The target was a bacterial ASCH domain-containing protein.

Target sequence: MPRSALSIVKPAVDDIVAGRKQVEIRSWAPPFLPLLDLVLVQNTIFLRQDGQEDPDGIALAWVDVVGVHDWTPDEARAQGKQWCAGYVCWELTNVRAIDPPFPCVARRGIYALTDYSVKVS

Starting binder: NRIEKFEEIRELAIEHGLNATEIVDFALYMLEKAKSDEQKVEVAETMIRLIKEGKSADEIYDVIEKLVA

Every structure and every effect on binding described here was computed, and none was measured.

## Variant 1: F26V

We began in the binder's second helix with F26V, and per the model, binding moved downward relative to the starting design, our baseline. Binder F26 had rested against target F46, one aromatic ring on another. With valine there, the binder could not be placed on the target with confidence. Valine is still hydrophobic, but it is short and branches close to the backbone, so it probably could not cover F46 as the ring had. The baseline stayed as it was.

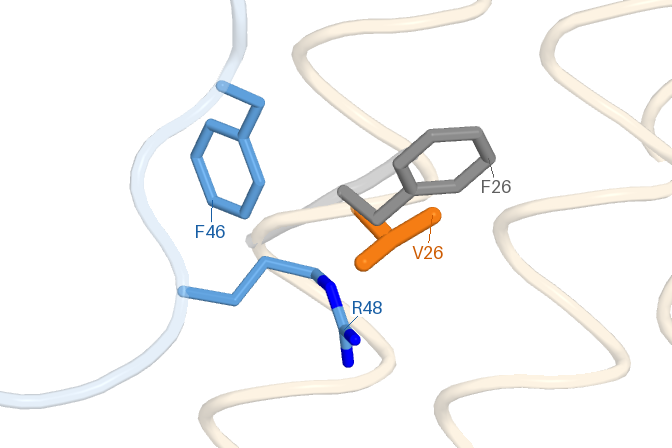
Binder substitution F26V beside target F46 and R48, with the old side chain in gray, the new one in orange and target residues in blue. The close-ups each come from a single predicted structure, whose polar contacts are dashed; the discussion ignores those that don't recur across predictions.

## Variant 2: I3Q

Next came I3Q in the first helix, and honestly, the prediction looked like a wash. Binder I3 had only grazed target Q82, whereas glutamine formed a hydrogen bond with it. Binder L28 and L31 also settled against Q82, and binder E22 gained a salt bridge to target R108.

In exchange, binder K5 lost its backbone hydrogen bond to Q82, and binder E7 let go of target C84 and A85. The gains and losses may simply have cancelled, and the substitution was not kept.

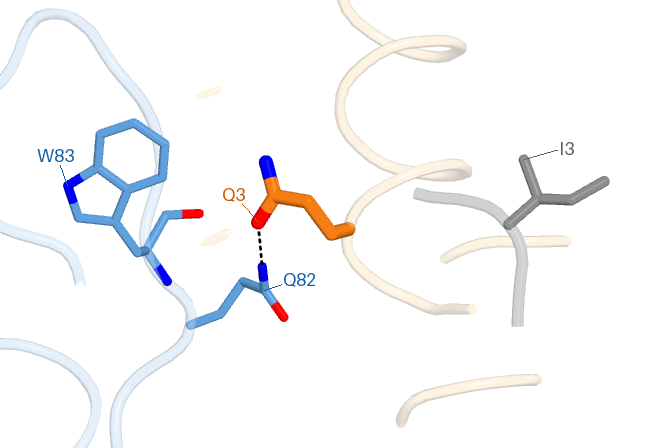
I3Q near target Q82 and W83, with the old binder laid onto the new pose.

## Variant 3: F26S

Back in the second helix, F26S basically pushed predicted binding downward. Serine is small and polar, with almost no hydrophobic surface to offer target F46 in place of the binder's ring. No reliable arrangement of the complex emerged, so the explanation is an inference, but it agreed with the valine result. The baseline kept F26.

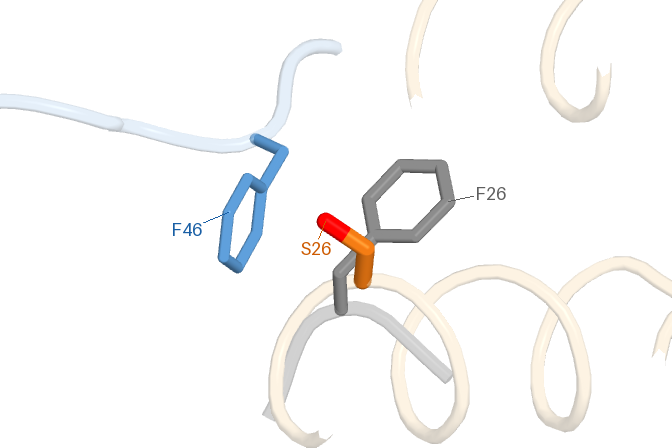
F26S beside target F46, with the variant laid onto the earlier design's pose.

## Variant 4: F26M and L28T

This variant paired F26M with L28T, both in the second helix, and modelled binding fell below the baseline. Before the change, binder F26 had met target F46, while binder L28 lay against target W71 and Y87. Afterward, the binder's position was uncertain.

Methionine traded a rigid ring for a flexible chain, and threonine put a shorter, more polar group next to aromatic residues. Either could have hurt, and because they came together, we could not divide the blame. Neither was carried forward.

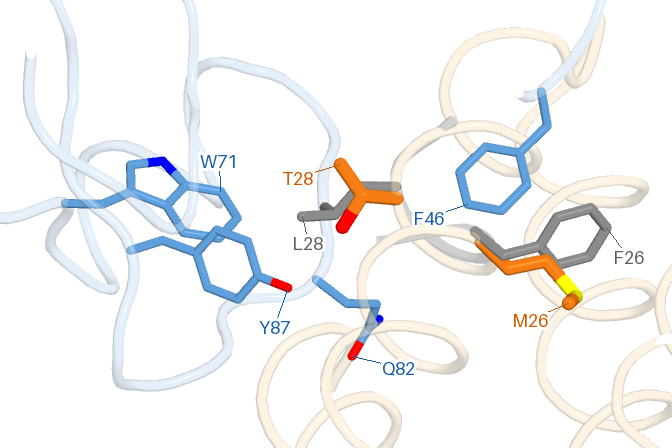
L28T and F26M with target F46, W71, Q82 and Y87, the variant overlaid on the earlier design's pose.

## Variant 5: K5L

Then we had K5L in the first helix, which honestly looked no different in predicted binding. Binder K5 had made a backbone hydrogen bond to target Q82, and leucine preserved it. A bond through the backbone can survive a complete change of side chain, which may be why losing the positive charge mattered so little. The starting design remained the baseline.

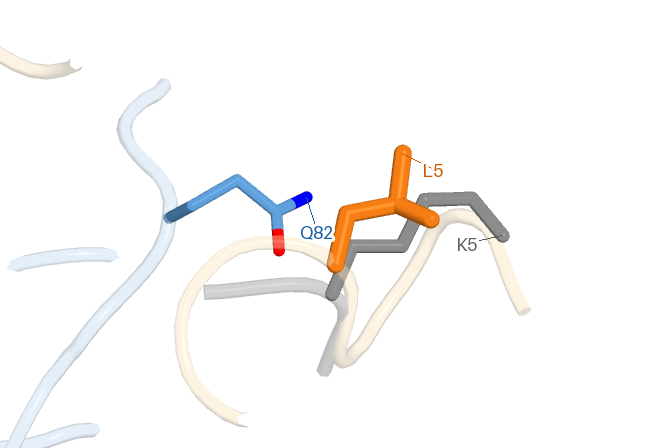
Binder substitution K5L next to target Q82.

## Variant 6: L28P

L28P, in the middle of the second helix, basically drove computed binding down. The binder's leucine had nestled against target W71 and Y87, and the proline variant had no dependable placement. Proline lacks the backbone NH that a helix uses for hydrogen bonding and tends to put a kink in it. It may therefore have both removed a hydrophobic contact and disturbed its neighbors along the helix. L28 stayed.

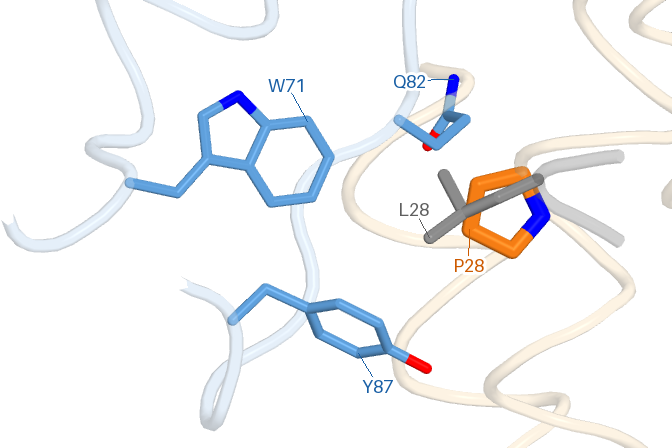
L28P near target W71, Q82 and Y87, with the variant superimposed on the earlier design's pose.

## Variant 7: I3E and E32D

Here I3E in the first helix came with E32D in the second, and per the model, binding moved far above the baseline. Where binder I3 had brushed target Q82, E3 now lay against target W83. Binder E32 had touched target V9 and formed salt bridges with target K21 and K81, but it had also sat near target D15, another negative charge. The shorter aspartate kept only the bridge to K81 and was clear of D15.

The interface shifted elsewhere too. Binder R10 gained a hydrogen bond to the backbone of target A85, while binder E7 lost its contacts with C84 and A85, and binder K5 its bond to Q82. Binder E22 paired with target R108, though it also came close to the negative target D50.

Several of those shifts had appeared with I3Q, to no benefit. That made relief from D15, the W83 contact and the new R10 bond the more plausible explanations, although neither substitution was tested alone. Both went into the new baseline.

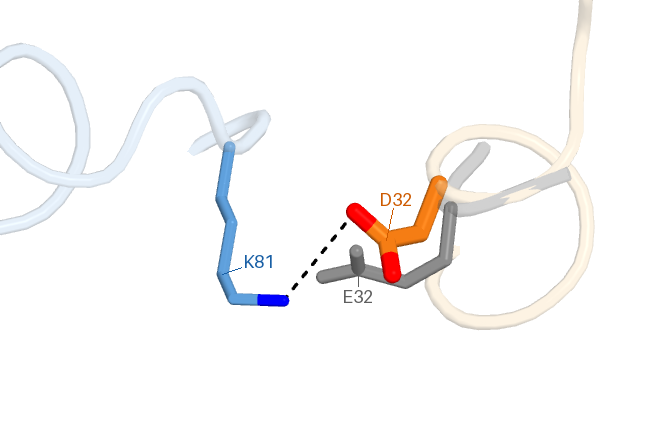
E32D beside target K81, with the old binder laid onto the new pose.

## Variant 8: Y29F and Y61L

On that baseline, Y29F in the second helix was combined with Y61L in the fourth, and honestly, the prediction looked like a step backward. Binder F29 still touched target V9 and F46, and binder L61 still touched target R48, as the tyrosines had. Binder D25 even gained packing against target F46 and Y87, and binder E22 moved away from target D50.

So the contacts did not explain the decline. The hydroxyl at position 29 or the aromatic side chain at 61 may have mattered, but this pair could not tell us which. Both tyrosines were retained.

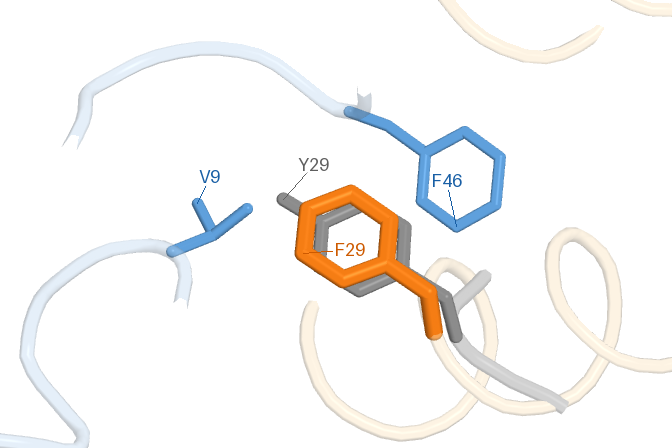
Binder substitution Y29F with target V9 and F46.

## Variant 9: Y29I

The single substitution Y29I basically sent predicted binding downward. Like tyrosine, isoleucine reached target V9 and F46. Farther off, binder R2 lost its packing against target Q82, and binder E3 exchanged its contact with target W83 for a backbone hydrogen bond to Q82. Binder R10 picked up target C84, and binder E22 met F46 while leaving target D50.

One reading is that a smaller, branched side chain seated the binder less well than tyrosine did, although such mixed changes gave no clear cause. The variant was set aside.

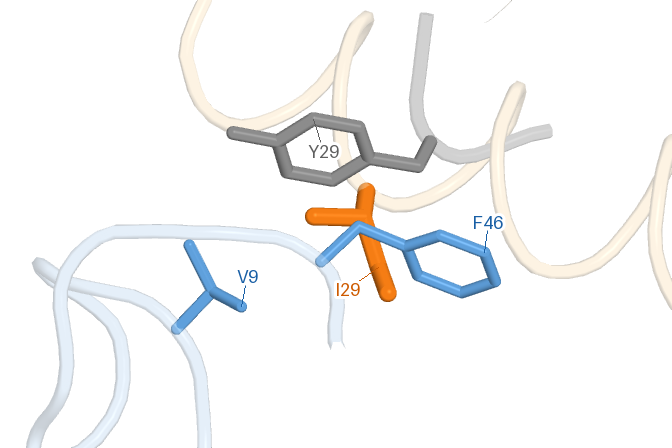
Binder substitution Y29I against target V9 and F46.

## Variant 10: F26L

With F26L, binding in the model dropped relative to the baseline. Leucine did maintain the contact with target F46. Around it, binder E22 switched its salt bridge from target R108 to R48 and left D50 behind, binder D58 also paired with R48, and binder V24 met target C84. Binder R2 lost touch with target Q82.

Even a sizable hydrophobic residue that suits helices had fallen short here. Together with valine and serine, that suggested F46 was best matched by a broad aromatic face. F26 remained in place.

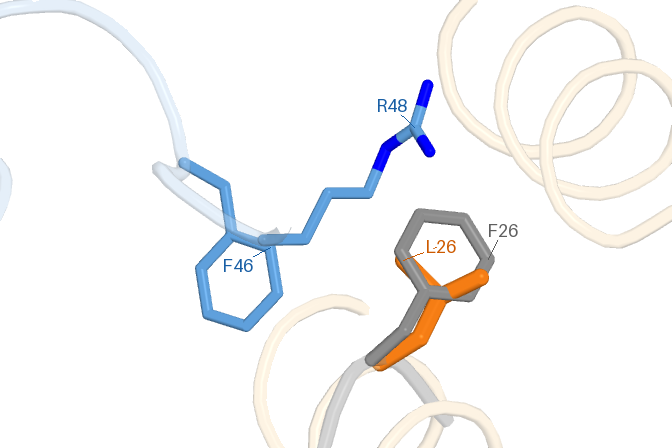
Binder substitution F26L near target F46 and R48.

## Variant 11: F6V

We turned to the first helix with F6V, and honestly, it looked like a large improvement in predicted binding. In the baseline, binder F6 sat against target C84. Valine did the same, and no contacts were gained or lost elsewhere, so the contacts alone did not account for the effect.

Perhaps the ring was bulkier than this spot beside the target's loop could comfortably take. Notice that the same exchange had been unfavorable at binder position 26, where the partner was aromatic. F6V joined the baseline.

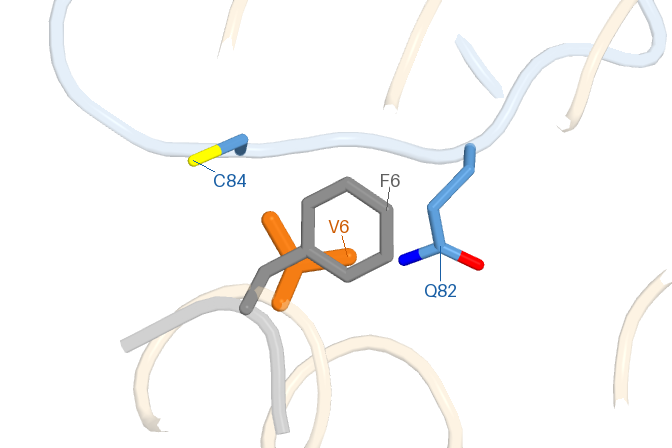
Binder substitution F6V beside target Q82 and C84.

## Variant 12: R10L

One helical turn along, R10L basically pushed computed binding a long way down. Binder R10 had donated a hydrogen bond to the backbone of target A85, and with leucine the model found no convincing way to seat the binder. Arginine has the reach and the donor groups to engage a backbone carbonyl in a loop, while leucine's side chain has neither. That bond may well have been an anchor, and the baseline kept R10.

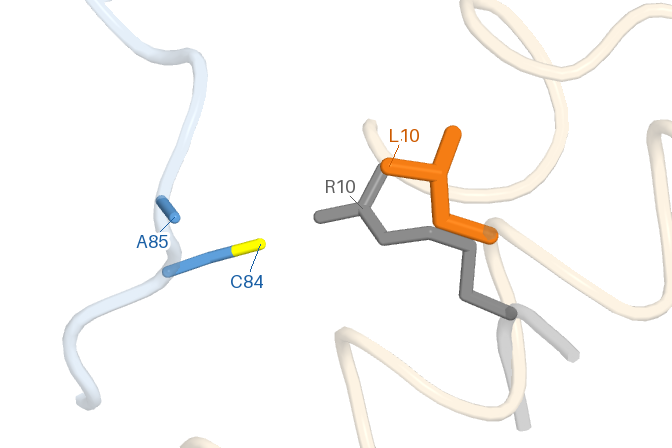
Binder substitution R10L near target C84 and A85.

## Variant 13: E7I and R10L

The next variant combined E7I with R10L, and per the model, binding moved far below the baseline. Binder E7, also in the first helix, had only skimmed target C84 and A85, while R10 held the backbone of A85. Once again the complex could not be modelled reliably.

Since R10L alone had produced a large drop, we could say little about E7I beyond the fact that its added hydrophobic surface brought no rescue. Both substitutions were dropped.

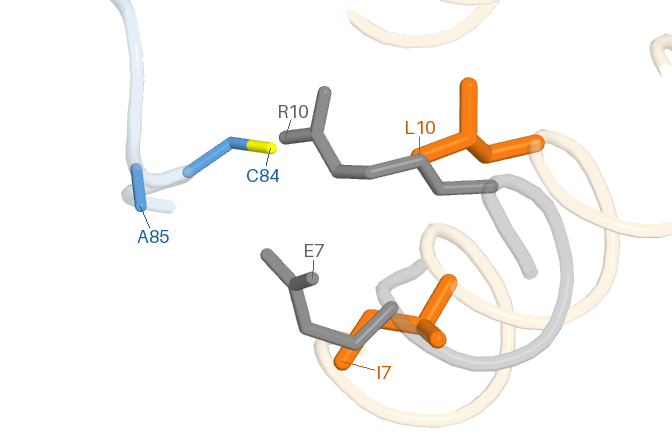
Binder substitutions R10L and E7I with target C84 and A85.

## Variant 14: E22N

Near the start of the second helix came E22N, which honestly looked like an improvement in the prediction. Binder E22 had been in a mixed environment, forming a salt bridge with target R108 while lying near the like charge of target D50. Neutral asparagine held on to R108 through a hydrogen bond and removed that conflict.

Binder D25 also gained contact with target F46, and binder D58 formed a salt bridge with target R48. Giving up the charged pair at position 22 seemed a fair price for losing the repulsion, and E22N entered the baseline.

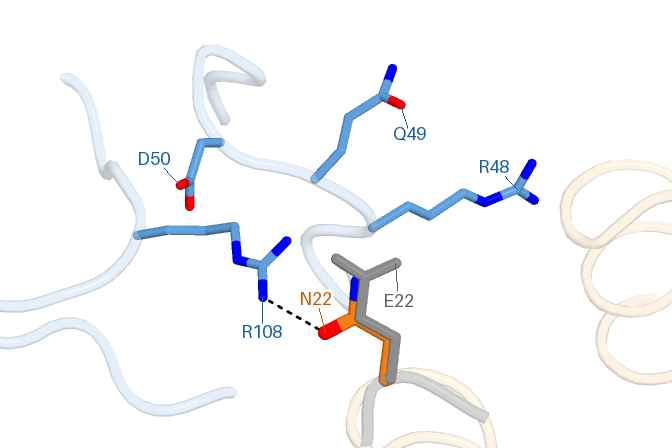
Binder substitution E22N among target R48, Q49, D50 and R108.

## Variant 15: I60V

In the fourth helix, I60V basically moved predicted binding nowhere. Neither isoleucine nor valine at this binder position made any lasting contact with the target, so trimming the side chain by a carbon presumably left the interface alone. The baseline did not change.

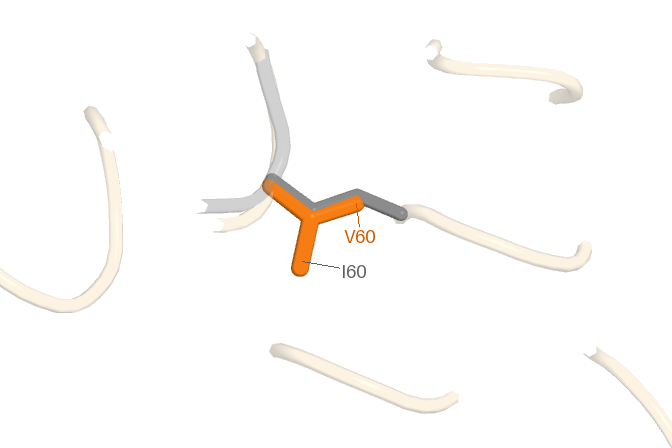
Binder substitution I60V, with no target residue close enough to be drawn.

## Variant 16: D58E

After D58E, in the same helix, modelled binding stayed about level with the baseline. Binder D58 had formed a salt bridge with target R48, and glutamate formed it too. Arginine is long and flexible, so it could probably accommodate either length of acidic partner. D58 was kept.

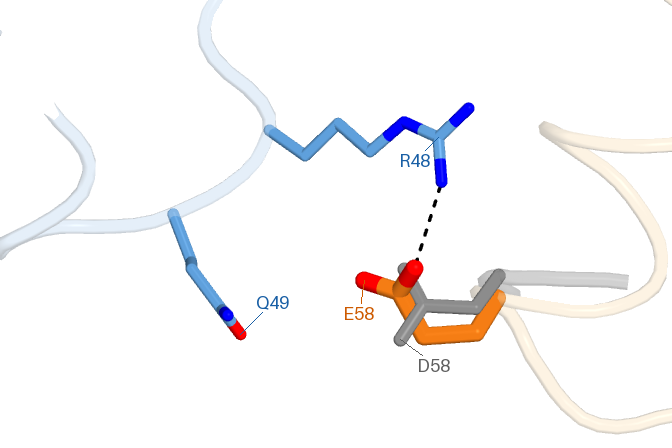
Binder substitution D58E beside target R48 and Q49.

## Variant 17: V6M

V6M took us back to the first helix, and honestly, the computed result looked like a wash. Methionine lay against target C84 just as valine had. Because methionine is the longer residue, the earlier gain at this position was probably not just a matter of being short. A compact side chain and a flexible one may both have fitted where a rigid ring was awkward. V6 stayed.

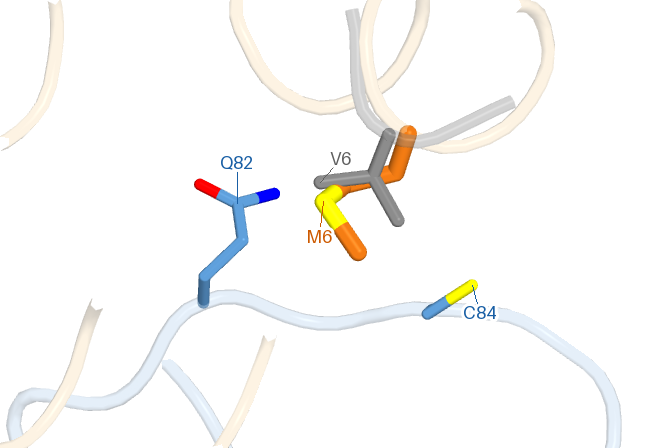
Binder substitution V6M near target Q82 and C84.

## The overall best and what the target favored

The best design carried I3E, F6V, E22N and E32D. It was predicted to bind far better than the starting binder, and its interface was modelled with confidence.

Final binder: NREEKVEEIRELAIEHGLNATNIVDFALYMLDKAKSDEQKVEVAETMIRLIKEGKSADEIYDVIEKLVA

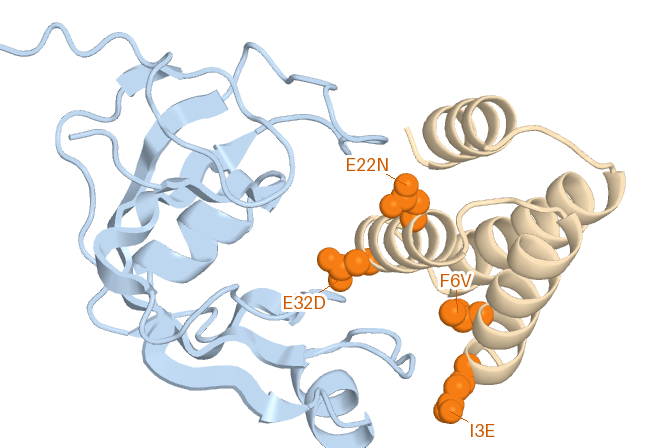
The whole final complex, with the target in pale blue, the binder in pale orange and the side chains that differ from the start as orange spheres.

So what did this target want? At the center, the predictions favored aromatic and hydrophobic side chains on the binder's second helix: F26 against target F46, Y29 against target V9 and F46, and L28 against target Q82, C84 and Y87. Binder D25, which was never varied, added hydrogen bonds to target S27 and Y87.

On the first helix, they favored arginine at position 10 to reach the backbone of target A85, and valine or methionine at position 6 beside target C84. Glutamate at position 3, against target W83, and aspartate at 32 on the second helix, paired with target K81, were supported only as a pair. Position 22 did better with a neutral hydrogen-bonding residue near target R108 and D50. On the fourth helix, binder Y61 and the acidic D58, D62 and E65 gathered around target R48, with either acid serving at 58.

The predictions argued against replacing the rings at binder positions 26 and 29 with smaller side chains, putting proline at 28, trading R10 for leucine, keeping phenylalanine at 6, or leaving an acidic side chain close to the target's own negative charges.